The target is a YjbQ family protein from Archaea.

Target sequence: MKVETGSFTVKTERRLQVLDVTGKVEEWLSTVGGVNGLLVVYVPHTTAAVAVNEAEPRLMEDIVEFIRELTKPGGPWKHNLVDVNAHAHLGNTIIGDSRVIPVVGGRLSLGTWQRILFVEMDGPRERTVNLLYLGE

Starting binder sequence: SLSPRERRQLEHKLRRILENLAYFEKYGASGNPKAKRKGNAYYWDDDPEFYQWLKEEYEKVRAALQ

Here is the predicted structure of the unmutated complex.
């Protein structure tokens, strides 16, 4: 049983943006040599999030638009008394900051359409994605 | 009549407003024919209601800091 930790940086270019980061996670898993276990993807930011969903281009546009509509940038949120990003914090609360993905046979056990999506809601920024592998 | 804490909060908010306004003026202001799109990433860069809200917030915060 081993515990491996790491991270990578995501440079976001827009205020709201969804990026497929599956390849970076797969690269890291290969580097640490995980065989069977759990991989944690953790975003240590209160204004960004991580999801597992399909990376179809039109759906990714829909995800951004849905987040905007649901969280209402500039809406009557009390946090907007001290910043302009209450929608990003609300989005983080709804989507979540971590996912656990099984690793089987040295690979992420993702379904055919599943990808790991980084969700920026207060960009552009440089963001950290933390990784933890627990297993063989 | 601003306390030191209230002044710091408004100064932080002003900085954030200016950062967001600069973004919209460069990339995403609705109805701006000179705004540029960045790459092929899937995101939304045209939010005219938020942009208008930012301009209004700028005036409020600027007045409060006078």
């Amino acid at each position: 049983m081993k515990v491996e930790t790491g991270s990578f940086t995501v440079k976001t270019e827009r205020r709201l943006q969804v990026l497929d980061v599956t390849g970076k996670v797969e690269e890291w898993l290969s580097t640490v040599g995980g065989v069977n276990g759990l991989l944690v993807v953790y975003v240590p930011h209160t204004t960004a999030a991580v999801a597992v969903n399909e990376a179809e281009p039109r759906l990714m546009e829909d995800i951004v638009e849905f987040i905007r509509e649901l969280t209402k940038p500039g809406g009557p949120w009390k946090h907007n008394l001290v910043d302009v990003n209450a929608h990003a914090h609300l989005g983080n609360t709804i989507i979540g900051d971590s996912r656990v993905i099984p690793v089987v046979g040295g690979r992420l056990s993702l379904g055919t359409w599943q990808r790991i999506l980084f969700v920026e809601m207060d960009g552009p920024r440089e963001r950290t994605v933390n990784l933890l592998y627990l297993g063989e | 009549s601003l306390s030191p804490r209230e002044r710091r909060q408004l100064e932080h908010k002003l900085r954030r407003i200016l950062e967001n306004l600069a973004y919209f003026e460069k990339y995403g202001a609705s109805g701006n024919p000179k705004a540029k799109r960045k790459g092929n990433a899937y995101y939304w860069d045209d939010d005219p209601e938020f942009y208008q809200w930012l301009k209004e917030e700028y005036e409020k915060v600027r007045a409060a800091l006078q």

Every structure and outcome here comes from a computed prediction of the interface, and no affinity has been measured.

What happens with phenylalanine in place of Tyr27, in the binder's first helix? Affinity is expected to stay about the same. The tyrosine only grazes the target's Arg14, whereas phenylalanine rests against it, and the binder's Asn40 and Ala41 pick up contacts with target Asp20 and Leu19. These additions bring no clear benefit, so the starting binder remains the parent sequence, on which new designs are built.

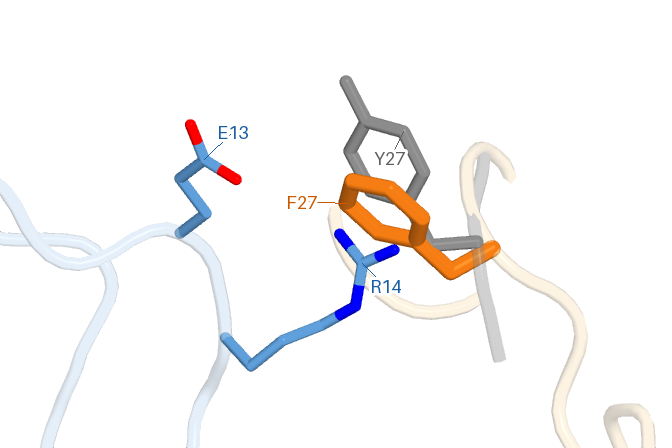
Phenylalanine in place of Tyr27 near target Glu13 and Arg14, with the old side chain in gray, the new one in orange and target residues in blue. Each close-up shows one of several predicted models, with close polar atoms joined by dashes; the text counts only contacts that most of the models share.

How does the same helix take phenylalanine in place of Arg16? This replacement is expected to reduce affinity greatly. Arginine forms salt bridges with the target's Asp83 and Asp122, despite the nearby positive charge of target Arg125. The neutral ring merely brushes this patch, and binder Gln9 also loses contact with target Val82. Pairing with the two acids appears to be worth far more than relieving any repulsion, and Arg16 stays.

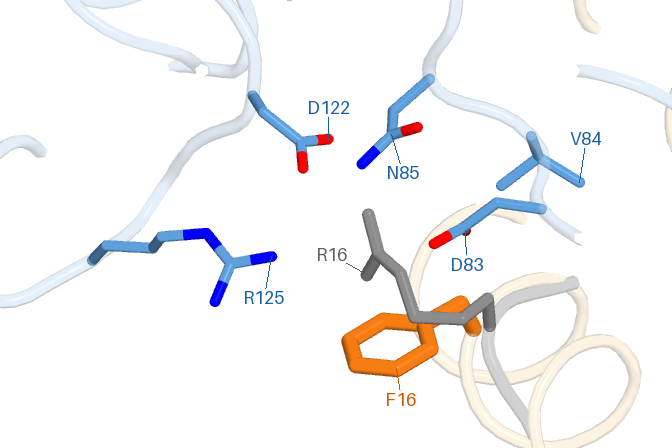
Phenylalanine in place of Arg16, with target Asp83, Val84, Asp122 and Arg125.

What about histidine in place of Gln9, earlier in that helix? Predicted affinity hardly moves, and the parent sequence stands. Both side chains lie against the target's Val82, so this contact seems not to depend on glutamine's amide.

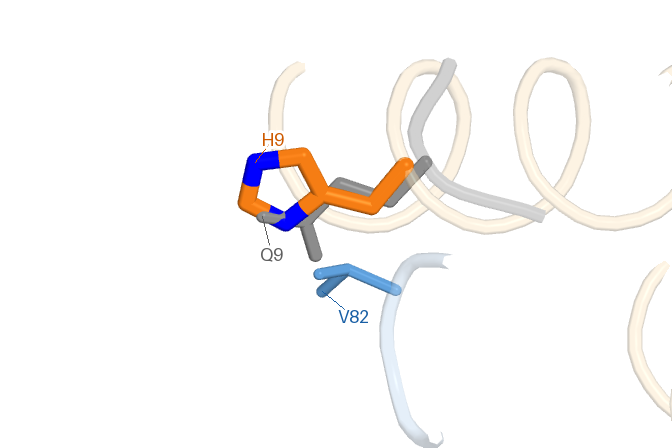
Histidine in place of Gln9, beside target Val82.

In the binder's second strand, what comes of phenylalanine in place of Tyr43? No real change in affinity is expected. Either ring sits against the target's Arg14, which suggests that the tyrosine hydroxyl adds little. The replacement is not carried forward.

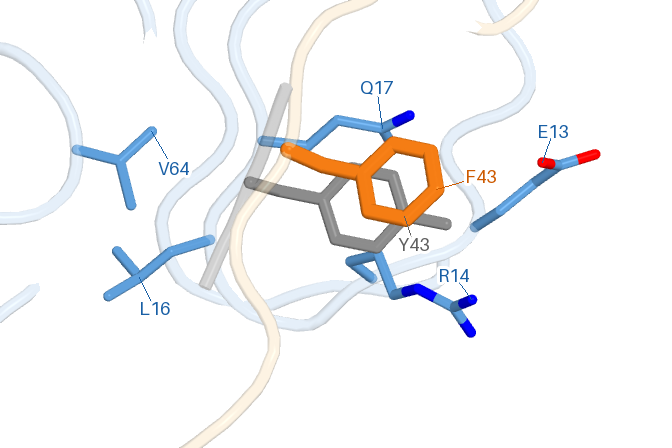
Phenylalanine in place of Tyr43, with target Glu13, Arg14, Leu16, Gln17 and Val64.

What does arginine in place of Phe24 do in the first helix? The design is expected to bind about as well as the parent sequence, which is retained. Phenylalanine leans on the target's Arg15, while arginine finds no lasting partner, and binder Trp53 loses its hydrogen bond to target Gly74. New contacts may compensate: binder Ala35 meets target Glu61 and Val64, and binder Lys38 pairs with target Glu13.

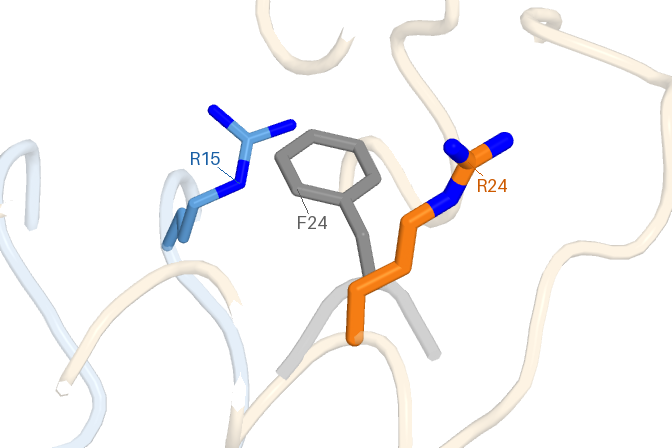
Arginine in place of Phe24, near target Arg15.

And glutamate in place of Lys13, also in the first helix? A large reduction in affinity is expected. Lysine donates a hydrogen bond to the backbone of target Asn80 and lies along target Val82, Asp83 and Val84. Glutamate only skims this stretch, probably because it cannot donate that bond and brings a negative charge toward Asp83. A new contact between binder Ile17 and target Val84 does not make up the loss, so lysine is kept.

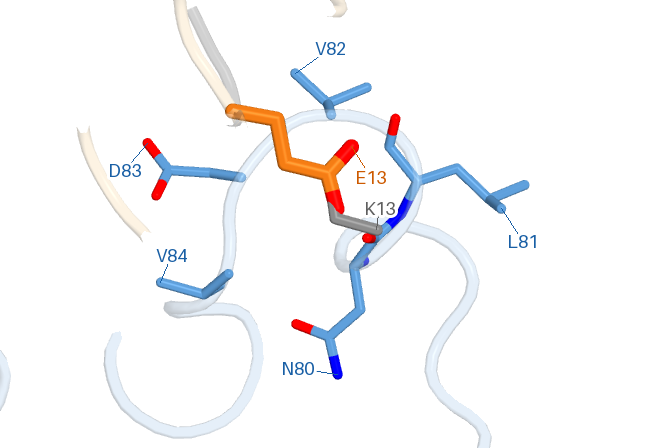
Glutamate in place of Lys13, with the target stretch from Asn80 to Val84.

Does phenylalanine in place of the neighboring His12 make a difference? Expected affinity is essentially unchanged. Histidine hydrogen-bonds to the target's Asp83, and phenylalanine simply rests against the same residue. That bond seems dispensable, perhaps because binder Arg16 already supplies Asp83 with a charged partner. The parent sequence carries on.

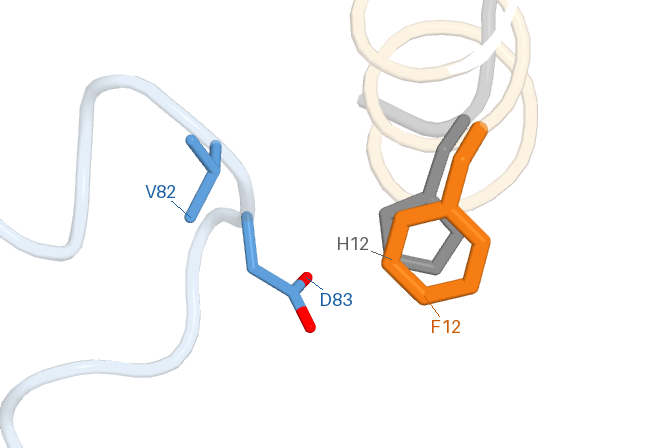
Phenylalanine in place of His12, beside target Val82 and Asp83.

In the binder's first strand, what follows from histidine in place of Lys38? The prediction is for similar affinity. Lysine has no consistent target contact in this parent sequence, and histidine only just reaches the target's Arg14. Little is lost or gained, and the design is set aside.

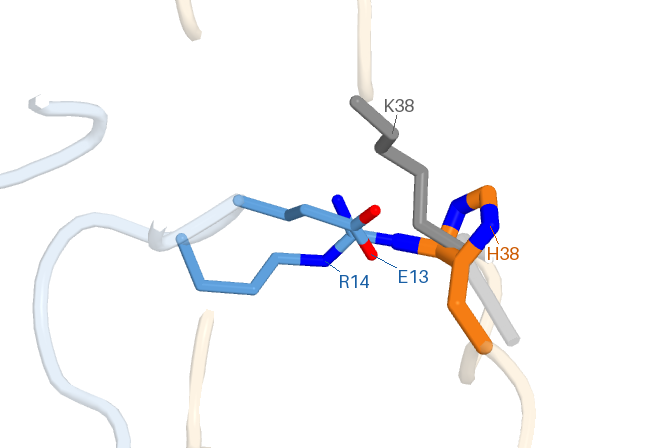
Histidine in place of Lys38, near target Glu13 and Arg14.

One position earlier, how does glutamine in place of Arg37 fare? It is expected to leave affinity much as it is. Neither side chain engages the target steadily, and an added contact between binder Phe50 and target His87 makes no evident difference. Arg37 remains.

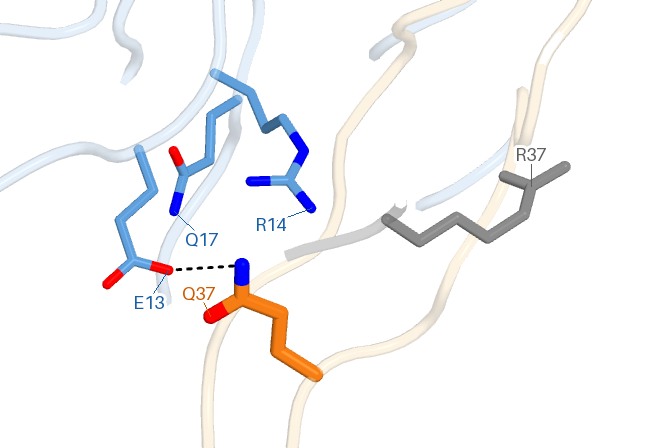
Glutamine in place of Arg37, with the old binder laid onto the new pose and target Glu13, Arg14 and Gln17 drawn.

What is the effect of leucine in place of Ala41, in the second strand? Predicted affinity holds level. Alanine makes no steady contact here, while the longer leucine reaches the target's Gln17. There is evidently room for a larger side chain, but this contact alone seems to offer little, and leucine is not adopted.

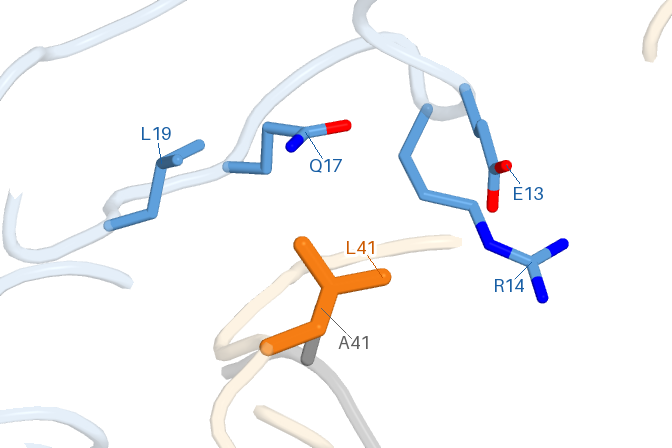
Leucine in place of Ala41, with target Glu13, Arg14, Gln17 and Leu19.

Over in the second helix, what happens with leucine in place of Phe50? The replacement is expected to reduce affinity. The ring spans the target's Arg15, Pro73 and Gly74, and leucine keeps only Pro73. Although binder Tyr23 gains a hydrogen bond to the backbone of target Arg15, the site appears to need a broader surface than leucine provides. Phe50 is retained.

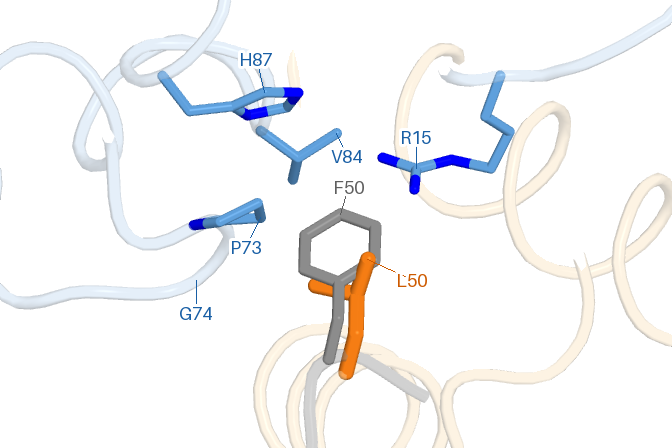
Leucine in place of Phe50, among target Arg15, Pro73, Gly74, Val84 and His87.

What would glycine in place of Pro33 do, in the loop before the first strand? It is expected to enhance affinity. Neither residue has a steady target contact, but others change: binder Ala35 settles against target Glu61, binder Lys38 forms a salt bridge with target Glu13, and binder Asn40 hydrogen-bonds to the backbone of target Asp20. Proline restricts a backbone and glycine frees it, so the loop may now let the strands seat better. Similar contacts arise in earlier designs without benefit, however, so they are an incomplete explanation. This design becomes the parent sequence.

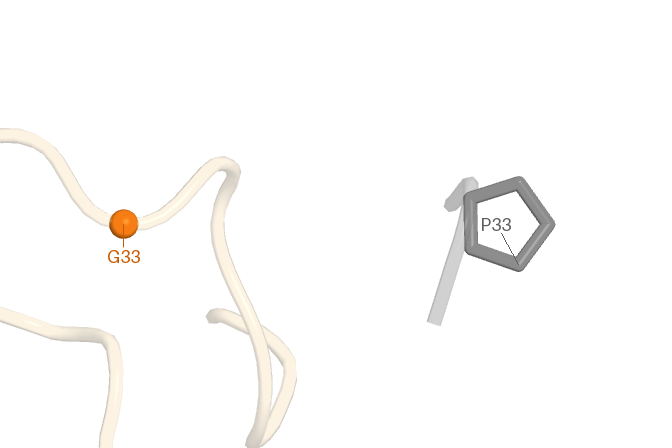
Glycine in place of Pro33, with the old binder laid onto the new pose and no target residue close enough to draw.

With Gly33 present, how does the second strand respond to glutamate in place of Asp45? Affinity is expected to fall. Aspartate forms a salt bridge with the target's Arg14, but glutamate holds no regular contact, and the bridge between binder Asp47 and target Arg15 disappears too. Since the charge is the same, the extra length presumably fits the local geometry less well. Asp45 stays.

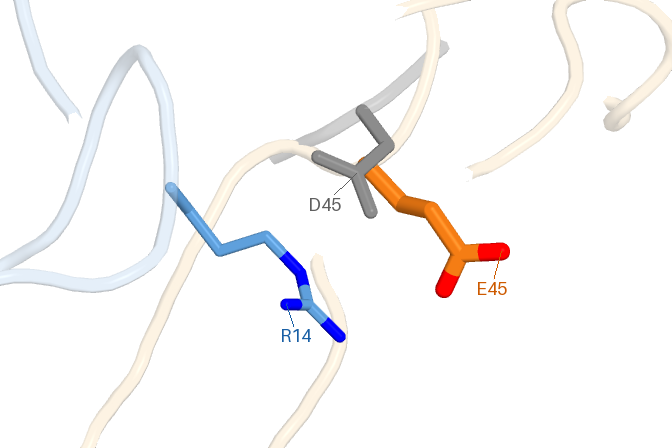
Glutamate in place of Asp45, near target Arg14.

Back in the first helix, what about leucine in place of Arg16? This is expected to reduce affinity sharply, and it is discarded. Leucine still touches the target's Asp83 but cannot form salt bridges with it or with Asp122. The binder also loses the His12 hydrogen bond to target Asp83, the Trp44 contact with target Val64 and the Asp47 bridge to target Arg15. With aromatic and aliphatic replacements both faring badly, arginine's charge and reach are the likely requirements.

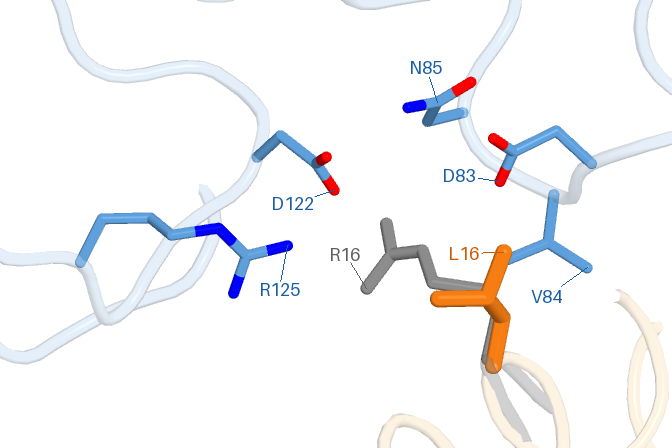
Leucine in place of Arg16, with target Asp83, Val84, Asp122 and Arg125.

How does glutamine in place of Tyr43 turn out in the second strand? Reduced affinity is the prediction, so tyrosine remains. In this parent sequence its ring lies against the target's Arg14 and Gln17. Glutamine holds neither, and binder Ala41 loses touch with target Gln17 as well. Given that phenylalanine is tolerated in the starting binder, the flat aromatic surface is probably what counts.

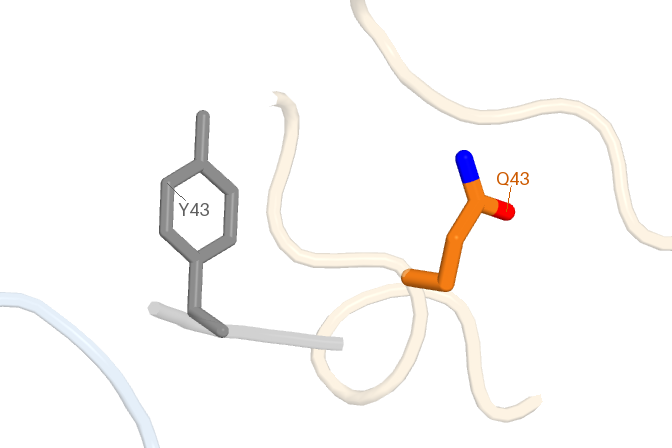
Glutamine in place of Tyr43, with the old binder laid onto the new pose and no target residue near enough to show.

What does the same strand make of isoleucine in place of Asp45? The replacement is expected to reduce affinity. The salt bridge to target Arg14 goes, while isoleucine makes a backbone hydrogen bond with target Leu16 and nestles against Leu16, Val64, Glu65 and Arg68. Binder Tyr42 gains contacts with target Glu13, Arg14 and Gln17, but the contacts that arrived with Gly33 vanish. Because binder Trp44 ordinarily occupies the site by Val64 and Arg68, the strand may have slipped into a less favorable alignment. The parent sequence is unchanged.

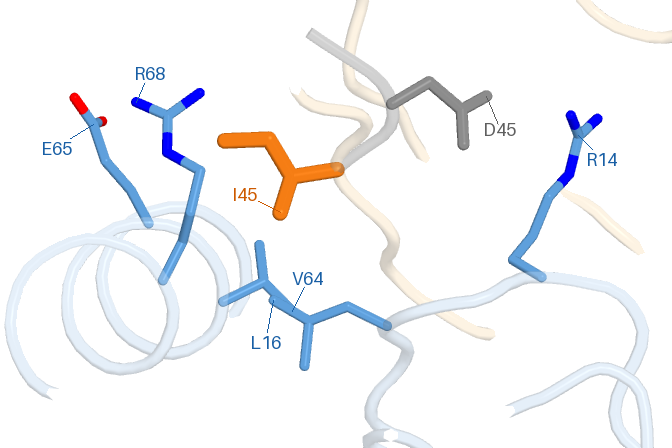
Isoleucine in place of Asp45, with target Arg14, Leu16, Val64, Glu65 and Arg68.

In the first helix, what results from leucine in place of Phe24? Affinity is expected to be comparable, and the replacement is not kept. Leucine makes only glancing contact with the target's Arg15, where phenylalanine sits snugly. As arginine is also tolerated here, this contact appears to contribute little.

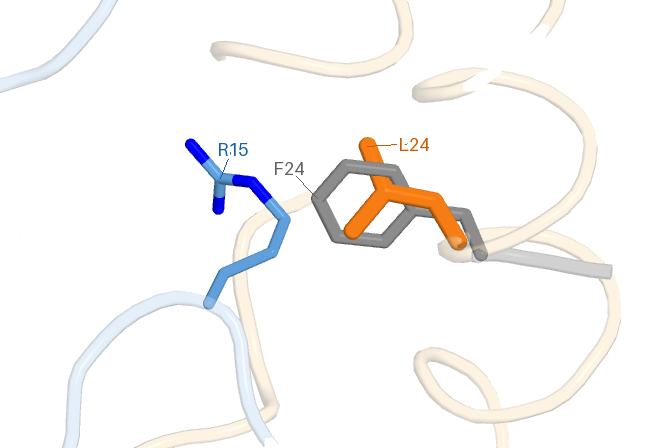
Leucine in place of Phe24, beside target Arg15.

What does tyrosine in place of Ala41 do in the second strand? It is expected to enhance affinity. In this parent sequence alanine touches the target's Gln17 and Leu19. Tyrosine keeps both, extends over target Glu13 and Arg14, and hydrogen-bonds to Glu13. Elsewhere, binder Ile17 meets target Val84. There are apparent costs: binder Lys38 nears the like-charged target Arg14, binder Asp45 loses its bridge to that arginine, and binder Asn40 loses its bond to target Asp20. A broad ring with a polar tip plausibly suits this partly charged surface better than leucine does, although leucine was tried only with Pro33 present. Tyr41 is carried forward.

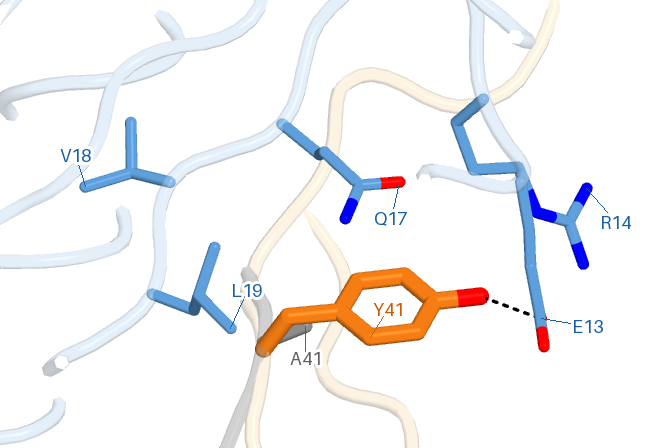
Tyrosine in place of Ala41, with target Glu13, Arg14, Gln17, Val18 and Leu19.

The best design overall therefore has glycine in place of Pro33 and tyrosine in place of Ala41. Together they are expected to enhance affinity greatly over the starting binder, and the interface is modelled with confidence.

Final binder sequence: SLSPRERRQLEHKLRRILENLAYFEKYGASGNGKAKRKGNYYYWDDDPEFYQWLKEEYEKVRAALQ

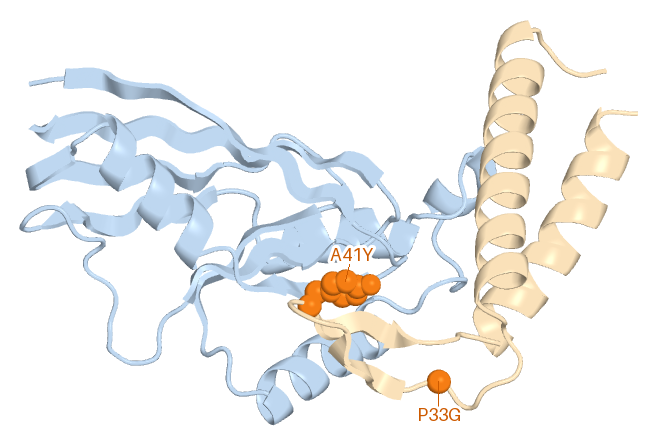
The whole final complex, with the target in pale blue, the binder in pale orange and the side chains that differ from the start as orange spheres.

So what does this target want from a binder? Above all, the predictions favor long, positively charged side chains at binder positions 13 and 16, with lysine along the target's Asn80 to Val84 stretch and arginine bridging target Asp83 and Asp122. They also favor aromatic rings at binder position 43, against target Arg14 and Gln17, and at position 50, against target Arg15, Pro73 and Gly74. At position 41 they favor tyrosine, which both covers the surface and hydrogen-bonds to target Glu13.

In the final model, binder Tyr42 and Trp44 pair backbone to backbone with target Val18 and Leu16, and binder Trp53 bonds to target Gly74, although no replacement tests these positions. Glycine is preferred to proline at binder position 33. Aspartate is preferred at 45, possibly for its fit within the strand, since its salt bridge is absent from the best design. Binder positions 9, 12, 24, 27, 37 and 38 tolerate the replacements tried. For predicted affinity, the things to avoid are an acid at 13, a hydrophobic side chain at 16, loss of the ring at 43 or 50, and glutamate or isoleucine at 45.